Designing a minibinder for a Moraxellaceae PD-(D/E)XK endonuclease-like domain-containing protein

Target sequence: MNAYVNPTRIIPIRASSLSDLFDCPARWEAKNLLNKRNPAGARTRLGTAIHEAVTQWDHLNLIGEEVSLEECEEILHHQIWQPNEEVDWSDLDQNSAESIGQSLMHKYITHIAPTQKFIGVEVRCESLILADLGIELTGTIDRIYENEDGELGISDIKTGKAAVGSDGVVKTVGHAPQMGIYTVLAAHALQEPVTAPARIYGLTTGKTDKGQHVGIGEIESPAEVLLGTEEDPGLLHHAAKIIKHGTFYGNSKSMLCNEKFCPAYATCKFRK

Starting binder: MRSPAFRRRARRIAAELRPKLVAYARRRGADEEHVEKVLRARVLASPEGLYIFLDEDGRALAIVLYKGGKARKFIIVRRR

The predicted pose of the binder on its target:
């Protein structure tokens, strides 16, 4: 075959890992290419537990089956107390994590889910090989929603201490590249244009009820920063360049540049 | 659901993009069979200017970003 660009090496990029690559390429390499692991942080595990619990709620409602709050609470409990990974609970104990998780799960189910029309939950998309870049985009989309005009959009659940500001505004800065990948994957997987804004469901994991907020943010046109132009290359071009040339430099200013969150921290020459 | 005006504009732009995409594909070594697939491709368009060209089986052939009145980026998509 002589027709198209046919790179001999295709590098898979999961949508959820792209921001890590730009935050610290050295950390991304350690986690994604060298498969090095630290114990998960307690709040990271909490985020996973919340995600799994609310996904059960939305999935069963999508397929028309009954689901109870108690069933979702049991999933959350299991995710916290019997995780499938080693977790460092030193800065947030399991009882506190479960309490926070139950509060946020309840707030999501009460305040976010009823306002959304989901048509897909945990949508595993067929991958796309972008031949010009030598990369394969992959991802599982948290939700596909339909707005009141019948337009399709993607949405994603984000947890963390700062997911929703004290003013109730969801933090959307930095999420457009991941949402851009999801938009492209979703349009292909669904065979339909994805034209509604990307939605971020923010769930703030504060230790008190006041610090346990939920909210919805929107990102317009998330694919633009991802794809760029011929004159002004997008983030996907830069990601491919880093990975293909092996330029996994470190960013000592990353908030995750520490022994707890970076599996390469002990030996990293960039940590200064 | 997109407006009739948006759909008309998207069809016009897709028609503009198709010969440009053919030219791009030929520069990348496409044979006549691939050119024919592009010529017949169904197009998914978005307001942000994302145009996805699909073959008759619904598989992506290319992605084009159209912004500021012109094609800004062509990306060839390959099957696994």
């Amino acid at each position: 075959m002589n027709a198209y660009v046919n790179p001999t090496r295709i590098i898979p990029i999961r949508a959820s890992s792209l921001s890590d690559l730009f935050d610290c390429p050295a950390r991304w390499e350690a986690k994604n290419l060298l498969n090095k692991r630290n114990p998960a942080g307690a709040r990271t595990r909490l985020g996973t537990a919340i995600h799994e619990a609310v996904t059960q709620w939305d999935h069963l409602n999508l397929i028309g089956e009954e689901v109870s709050l108690e069933e979702c609470e049991e999933i959350l409990h299991h995710q916290i107390w019997q995780p499938n990974e080693e977790v460092d609970w030193s800065d947030l104990d399991q009882n506190s994590a479960e309490s926070i998780g139950q509060s946020l799960m309840h707030k999501y189910i009460t305040h976010i889910a009823p306002t959304q029309k989901f048509i897909g939950v945990e949508v595993r998309c067929e991958s796309l090989i972008l031949a010009d870049l030598g990369i394969e985009l992959t991802g599982t989309i948290d939700r596909i929603y339909e707005n009141e005009d019948g337009e399709l959009g993607i949405s994603d659940i984000k947890t963390g201490k700062a997911a929703v500001g004290s003013d109730g505004v969801v933090k959307t800065v930095g999420h457009a590249p991941q949402m851009g990948i999801y938009t492209v994957l979703a349009a292909h997987a669904l065979q339909e244009p994805v034209t509604a804004p990307a939605r971020i469901y923010g769930l703030t994991t504060g230790k008190t009820d006041k610090g346990q907020h939920v909210g919805i943010g929107e990102i317009e046109s998330p694919a633009e920063v991802l794809l760029g132009t011929e004159e002004d290359p997008g983030l996907l071009h830069h990601a491919a360049k880093i990975i293909k040339h092996g330029t996994f430099y470190g960013n000592s200013k990353s908030m995750l540049c520490n022994e707890k969150f970076c599996p390469a921290y002990a030996t990293c020459k960039f940590r200064k | 659901m997109r407006s009739p005006a948006f759909r008309r504009r998207a069809r016009r732009i897709a028609a503009e993009l198709r010969p440009k995409l053919v030219a791009y594909a030929r520069r990348r070594g496409a044979d006549e069979e691939h050119v024919e697939k592009v010529l017949r491709a169904r197009v998914l368009a978005s307001p942000e200017g994302l145009y996805i060209f699909l073959d008759e089986d619904g598989r992506a052939l290319a992605i084009v970003l159209y912004k500021g009145g012109k094609a800004r980026k062509f990306i060839i998509v390959r099957r696994r």

All structures and changes in binding described here are computed predictions, and none has been checked by experiment.

1. How does the starting binder, the current lead, respond to L50F/I75D? Its L50 grazes target V184 and L227, while its I75 packs against target L130. The variant scores far below the lead and has no reliable pose. A charge beside a leucine is plausibly costly, though the bulkier F50 could also contribute.

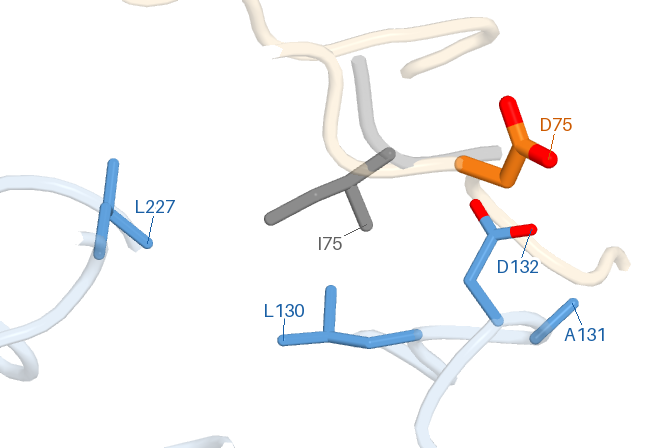
I75D overlaid on the earlier pose near target L130, with the old side chain gray, the new one orange and target residues blue. Dashes in these pictures mark polar contacts in a single prediction; the text follows the consensus of the predictions, so the two can differ.

2. What does L54P/K67I do? Binder L54 brushes target H188 and Q191, and K67 forms a salt bridge with target E224. Predicted binding is far weaker, with no dependable pose. Proline may disrupt the second strand, and isoleucine cannot pair with a charge.

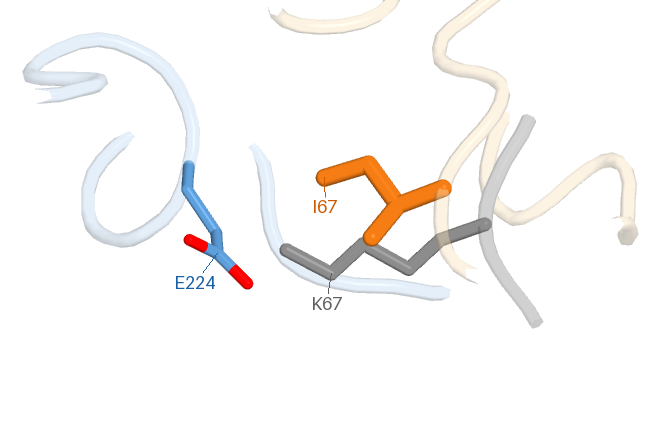
K67I beside target E224.

3. How does G58Y/K73H fare? The backbone of binder G58 hydrogen-bonds to target Q191, and K73 rests on target T229. It ranks far worse and cannot be placed confidently. The loop may need glycine's flexibility, or histidine may lack the reach for position 73.

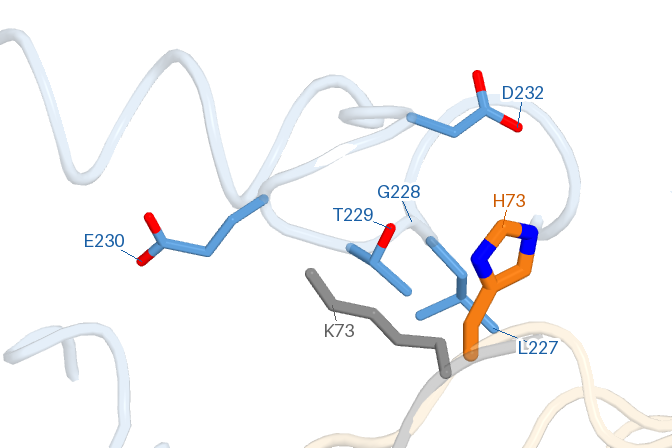
K73H near target L227, T229 and E230.

4. What follows from R28I/A30W? Binder R28 touches target V5 and salt-bridges to D132, while A30 lies against target Y4. The pair is predicted to diminish binding. I28 only skims D132 and W30 finds no lasting contact, suggesting that neither fits its site.

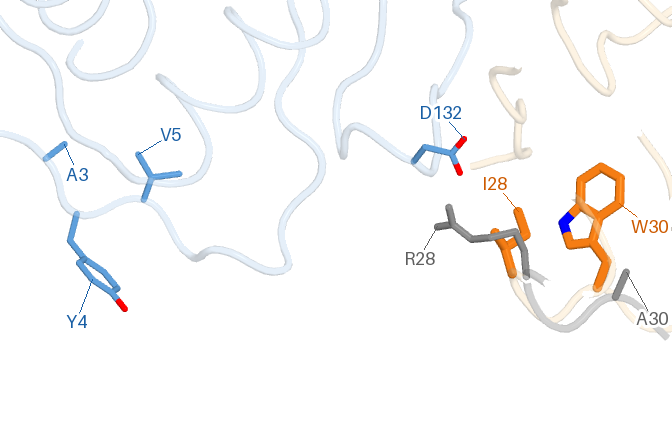
R28I/A30W near target Y4, V5 and D132.

5. Where does K73R/F74R rank? In the binder's fourth strand, K73 lies on target T229, and F74 hardly reaches target D132 and E230. It scores above the start and becomes the current lead. R73 keeps T229, packs on target L227 and hydrogen-bonds to its backbone, while R74 adds a salt bridge and a backbone hydrogen bond to E230. Arginine's reach and charge probably suit this acidic loop.

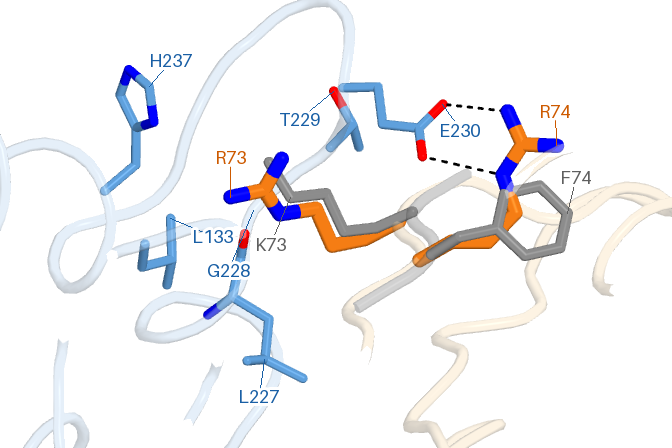
K73R/F74R near target L227, T229 and E230.

6. What is the effect of R2P/R74V? In the current lead, R2 salt-bridges to target E151 and R74 to target E230. Predicted binding is weaker. P2 has no steady partner and V74 just brushes D132 and E230, so the lost charge pairs are a likely cause.

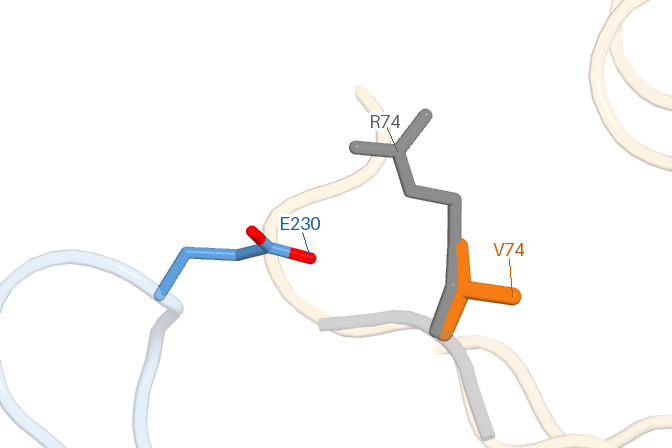
R74V beside target E230.

7. How does I63M/V77I compare? Binder I63 lightly touches target L128, L130, V184 and L227, and V77 packs against L128. The variant ranks worse. M63 settles on L130 and V184 and I77 shifts to L130, but binder M1 loses its backbone bond to target D149 and A30 leaves target Y4. Repacking this hydrophobic patch may displace the binder's edges.

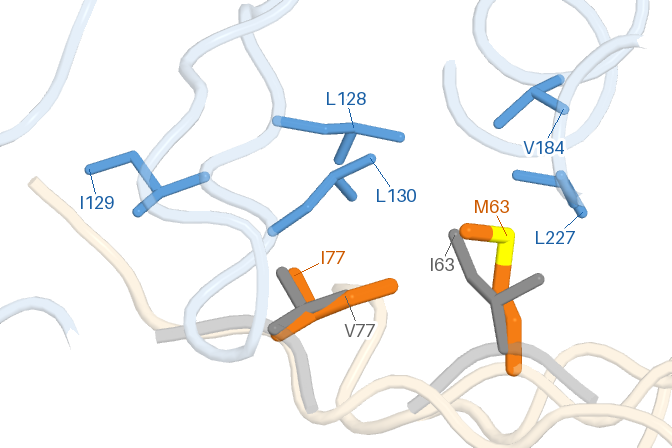
I63M/V77I near target L128, L130 and V184.

8. What happens with R59L/R78V? Binder R59 grazes target H188, while R78 lies against target Y4, I10 and I129 and pairs with the I129 backbone. The design scores far below the current lead, without a trustworthy pose. Valine may be too short to replace R78's packing, although R59L also removes a charge.

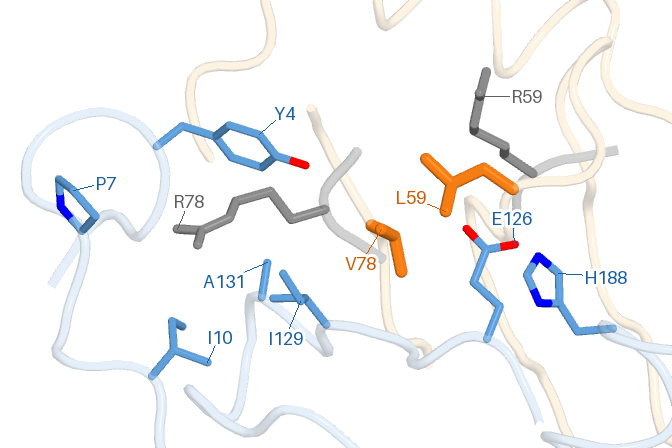
R59L/R78V overlaid on the earlier pose near target Y4, I129 and H188.

9. How does R28L/R72T perform? Binder R28 packs and salt-bridges with target D132, and R72 rests on target T229 while pairing with the E230 backbone. Predicted binding is stronger, making this the current lead. L28 stays against D132 and gains a backbone hydrogen bond to target N2, and T72 preserves the old contacts. The salt bridge seems dispensable, and leucine may suit this helix better than the β-branched isoleucine of round 4.

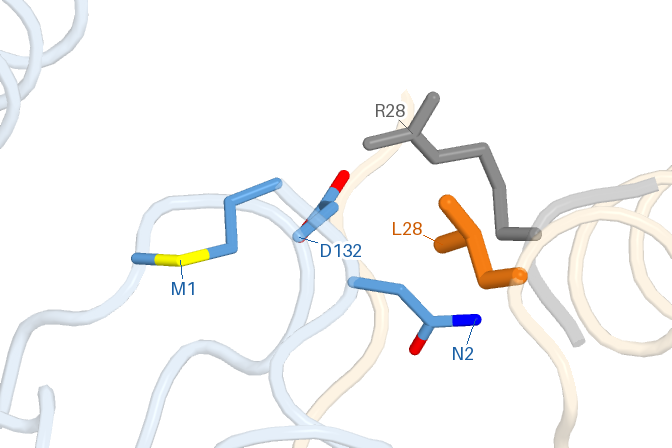
R28L near target N2 and D132.

10. What comes of D31P/T72R? Binder D31 has no regular target partner, and T72 contacts target T229 and E230. The variant ranks about level, so the current lead stays. P31 reaches target Y4 and R72 makes the same contacts as threonine, suggesting that position 72 works largely through its backbone.

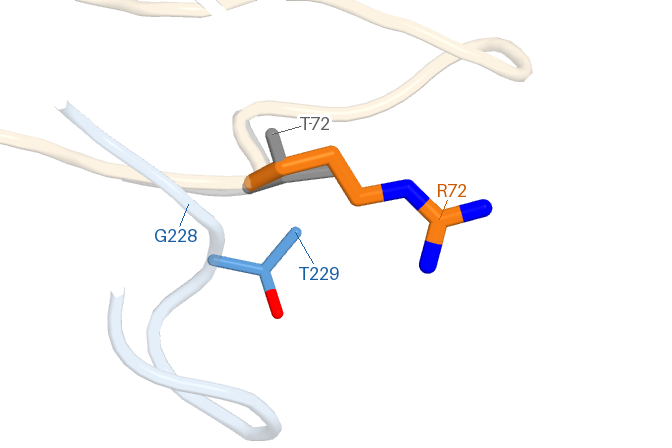
T72R beside target G228 and T229.

11. Where does G29F/L44V land? Binder G29 skims target N2 and Y4, while L44, in the first strand, packs against target A187, Q191, E192 and P193. It ranks far worse. F29 reaches target A131, but neighboring A30 loses Y4, and V44 retains only E192 and P193. Both loop crowding and a shortened side chain may contribute.

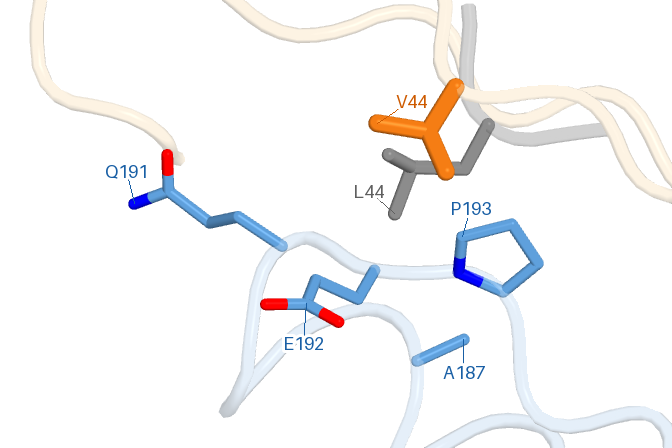
L44V near target A187, Q191, E192 and P193.

12. What about R2K/L44V? Binder R2 now has no steady contact, and L44 spans target A187 and Q191 to P193. Predicted binding is far weaker. K2 gains P193, but V44 again misses A187. The repeat suggests that leucine's length matters, though L44V is never tested alone.

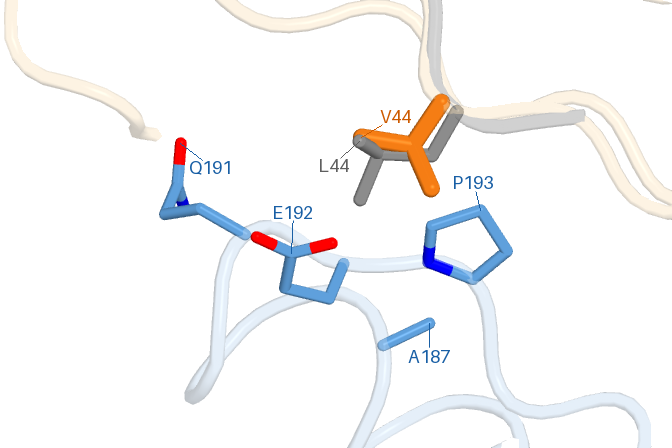
L44V beside target A187 and Q191 to P193.

13. How does M1P/R42Q score? Binder M1 brushes target D149, and R42 hydrogen-bonds to target Q191. It falls far below the current lead. P1 only grazes target E151, Q42 has no lasting contact, and binder I52 loses target V184. Glutamine may be too short to reach Q191.

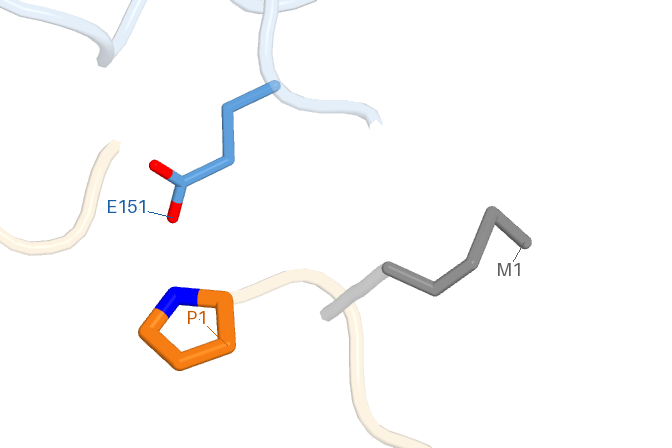
M1P near target E151, with the old binder overlaid on the new pose.

14. What does R2L/E48D bring? Binder R2 lacks a steady partner, and E48 lightly touches target T195, S221 and E224. The pair is predicted to boost binding and becomes the current lead. L2 packs on target P193, D48 on S221, and binder L50 on target V184. A hydrophobic residue beside proline and a shorter loop side chain may seat the binder more snugly, but their shares cannot be separated.

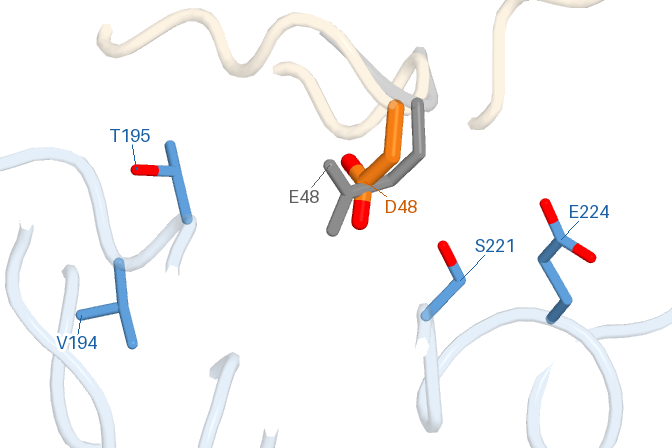
E48D near target T195, S221 and E224.

15. How does H34A/D48M rank? Binder H34, in the second helix, hydrogen-bonds to target Y4, and D48 lies against target S221. It scores below the current lead. A34 still touches Y4 and M48 still touches S221, but the hydrogen bond disappears and binder R78 loses its packing on target I129. Both mutated sites may prefer polar side chains.

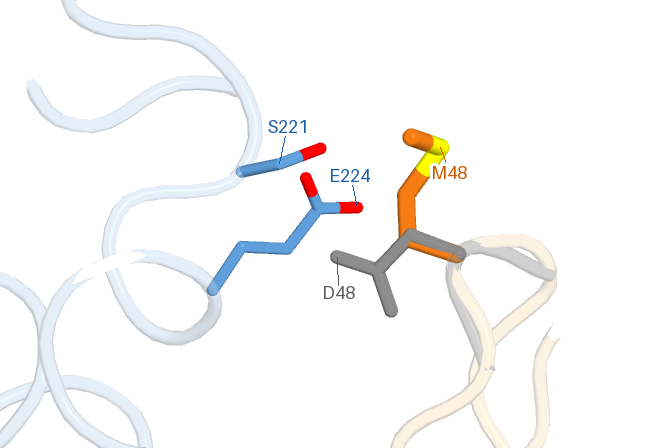
D48M near target S221 and E224.

16. What results from I76W/V77M? Binder I76 packs on target Y4 and A131, with its backbone bonded to A131 and D132, while V77 rests on target L128. Predicted binding is far weaker, and no reliable pose emerges. Larger side chains probably crowd this closely paired strand.

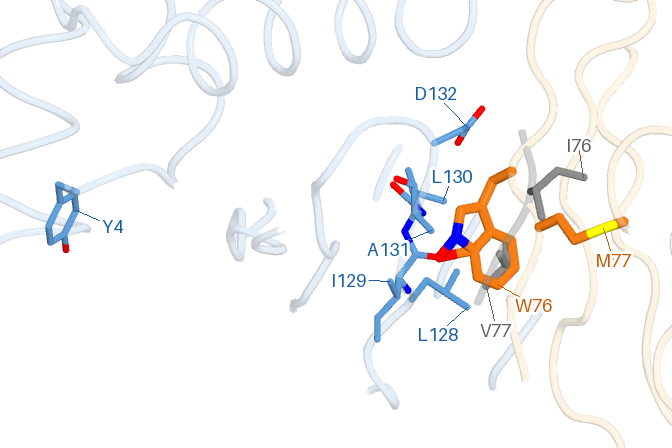
I76W/V77M near target Y4, L128, A131 and D132.

17. How does G29W/R78F turn out? Binder G29 grazes target Y4, and R78 packs on Y4 and I129 while pairing with the I129 backbone. The variant ranks far worse. Neither aromatic holds a steady contact, and binder A30 and H34 both lose Y4. Together with rounds 8 and 11, this suggests keeping glycine at 29 and arginine at 78.

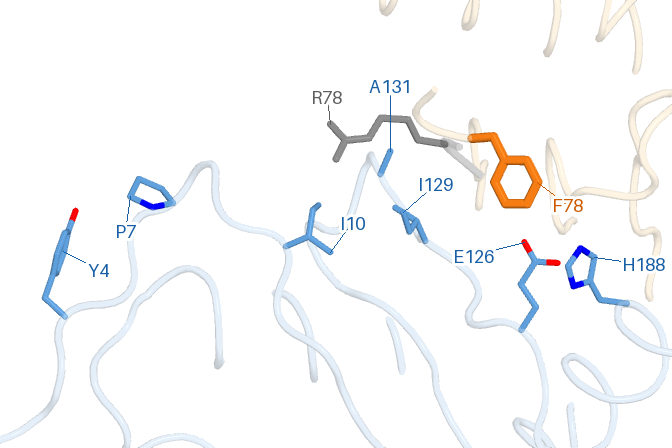
R78F near target Y4, I10 and I129.

The best design comes from round 14, carries R2L/R28L/E48D/R72T/K73R/F74R, and ranks far better than the start, with a confidently predicted interface.

Final binder: MLSPAFRRRARRIAAELRPKLVAYARRLGADEEHVEKVLRARVLASPDGLYIFLDEDGRALAIVLYKGGKATRRIIVRRR

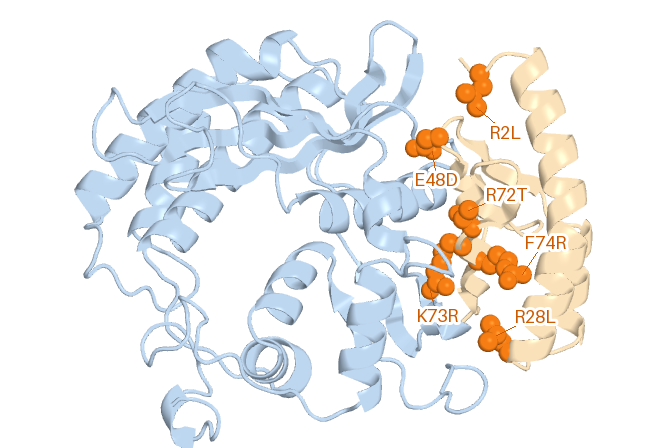
The final complex, with the target pale blue, the binder pale orange and side chains that differ from the start as orange spheres.

Because mutations come in pairs, preferences at single positions are inferences. The predictions favor an interface built on the binder's fourth strand, whose backbone at 72, 76 and 78 pairs with target E230, A131 and I129. Along it, they favor arginines at 73 and 74 for the target's L227 to E230 stretch, compact hydrophobic I75, I76 and V77 against target L128, L130 and A131, and R78 across target Y4 and I129. Position 72 accepts threonine or arginine.

Around that strand, they favor binder leucines at 2, 28 and 44, facing target P193, D132 and A187 respectively, and aliphatic L50, I52 and I63 on target V184. The favored polar partners are binder H34 for target Y4, R42 for Q191, D48 for S221 and K67 for E224. The models argue against bulky aromatics at binder positions 29, 30, 58, 76 and 78, a charge at 75, proline at 54, larger residues at 77 and a shorter one at 44.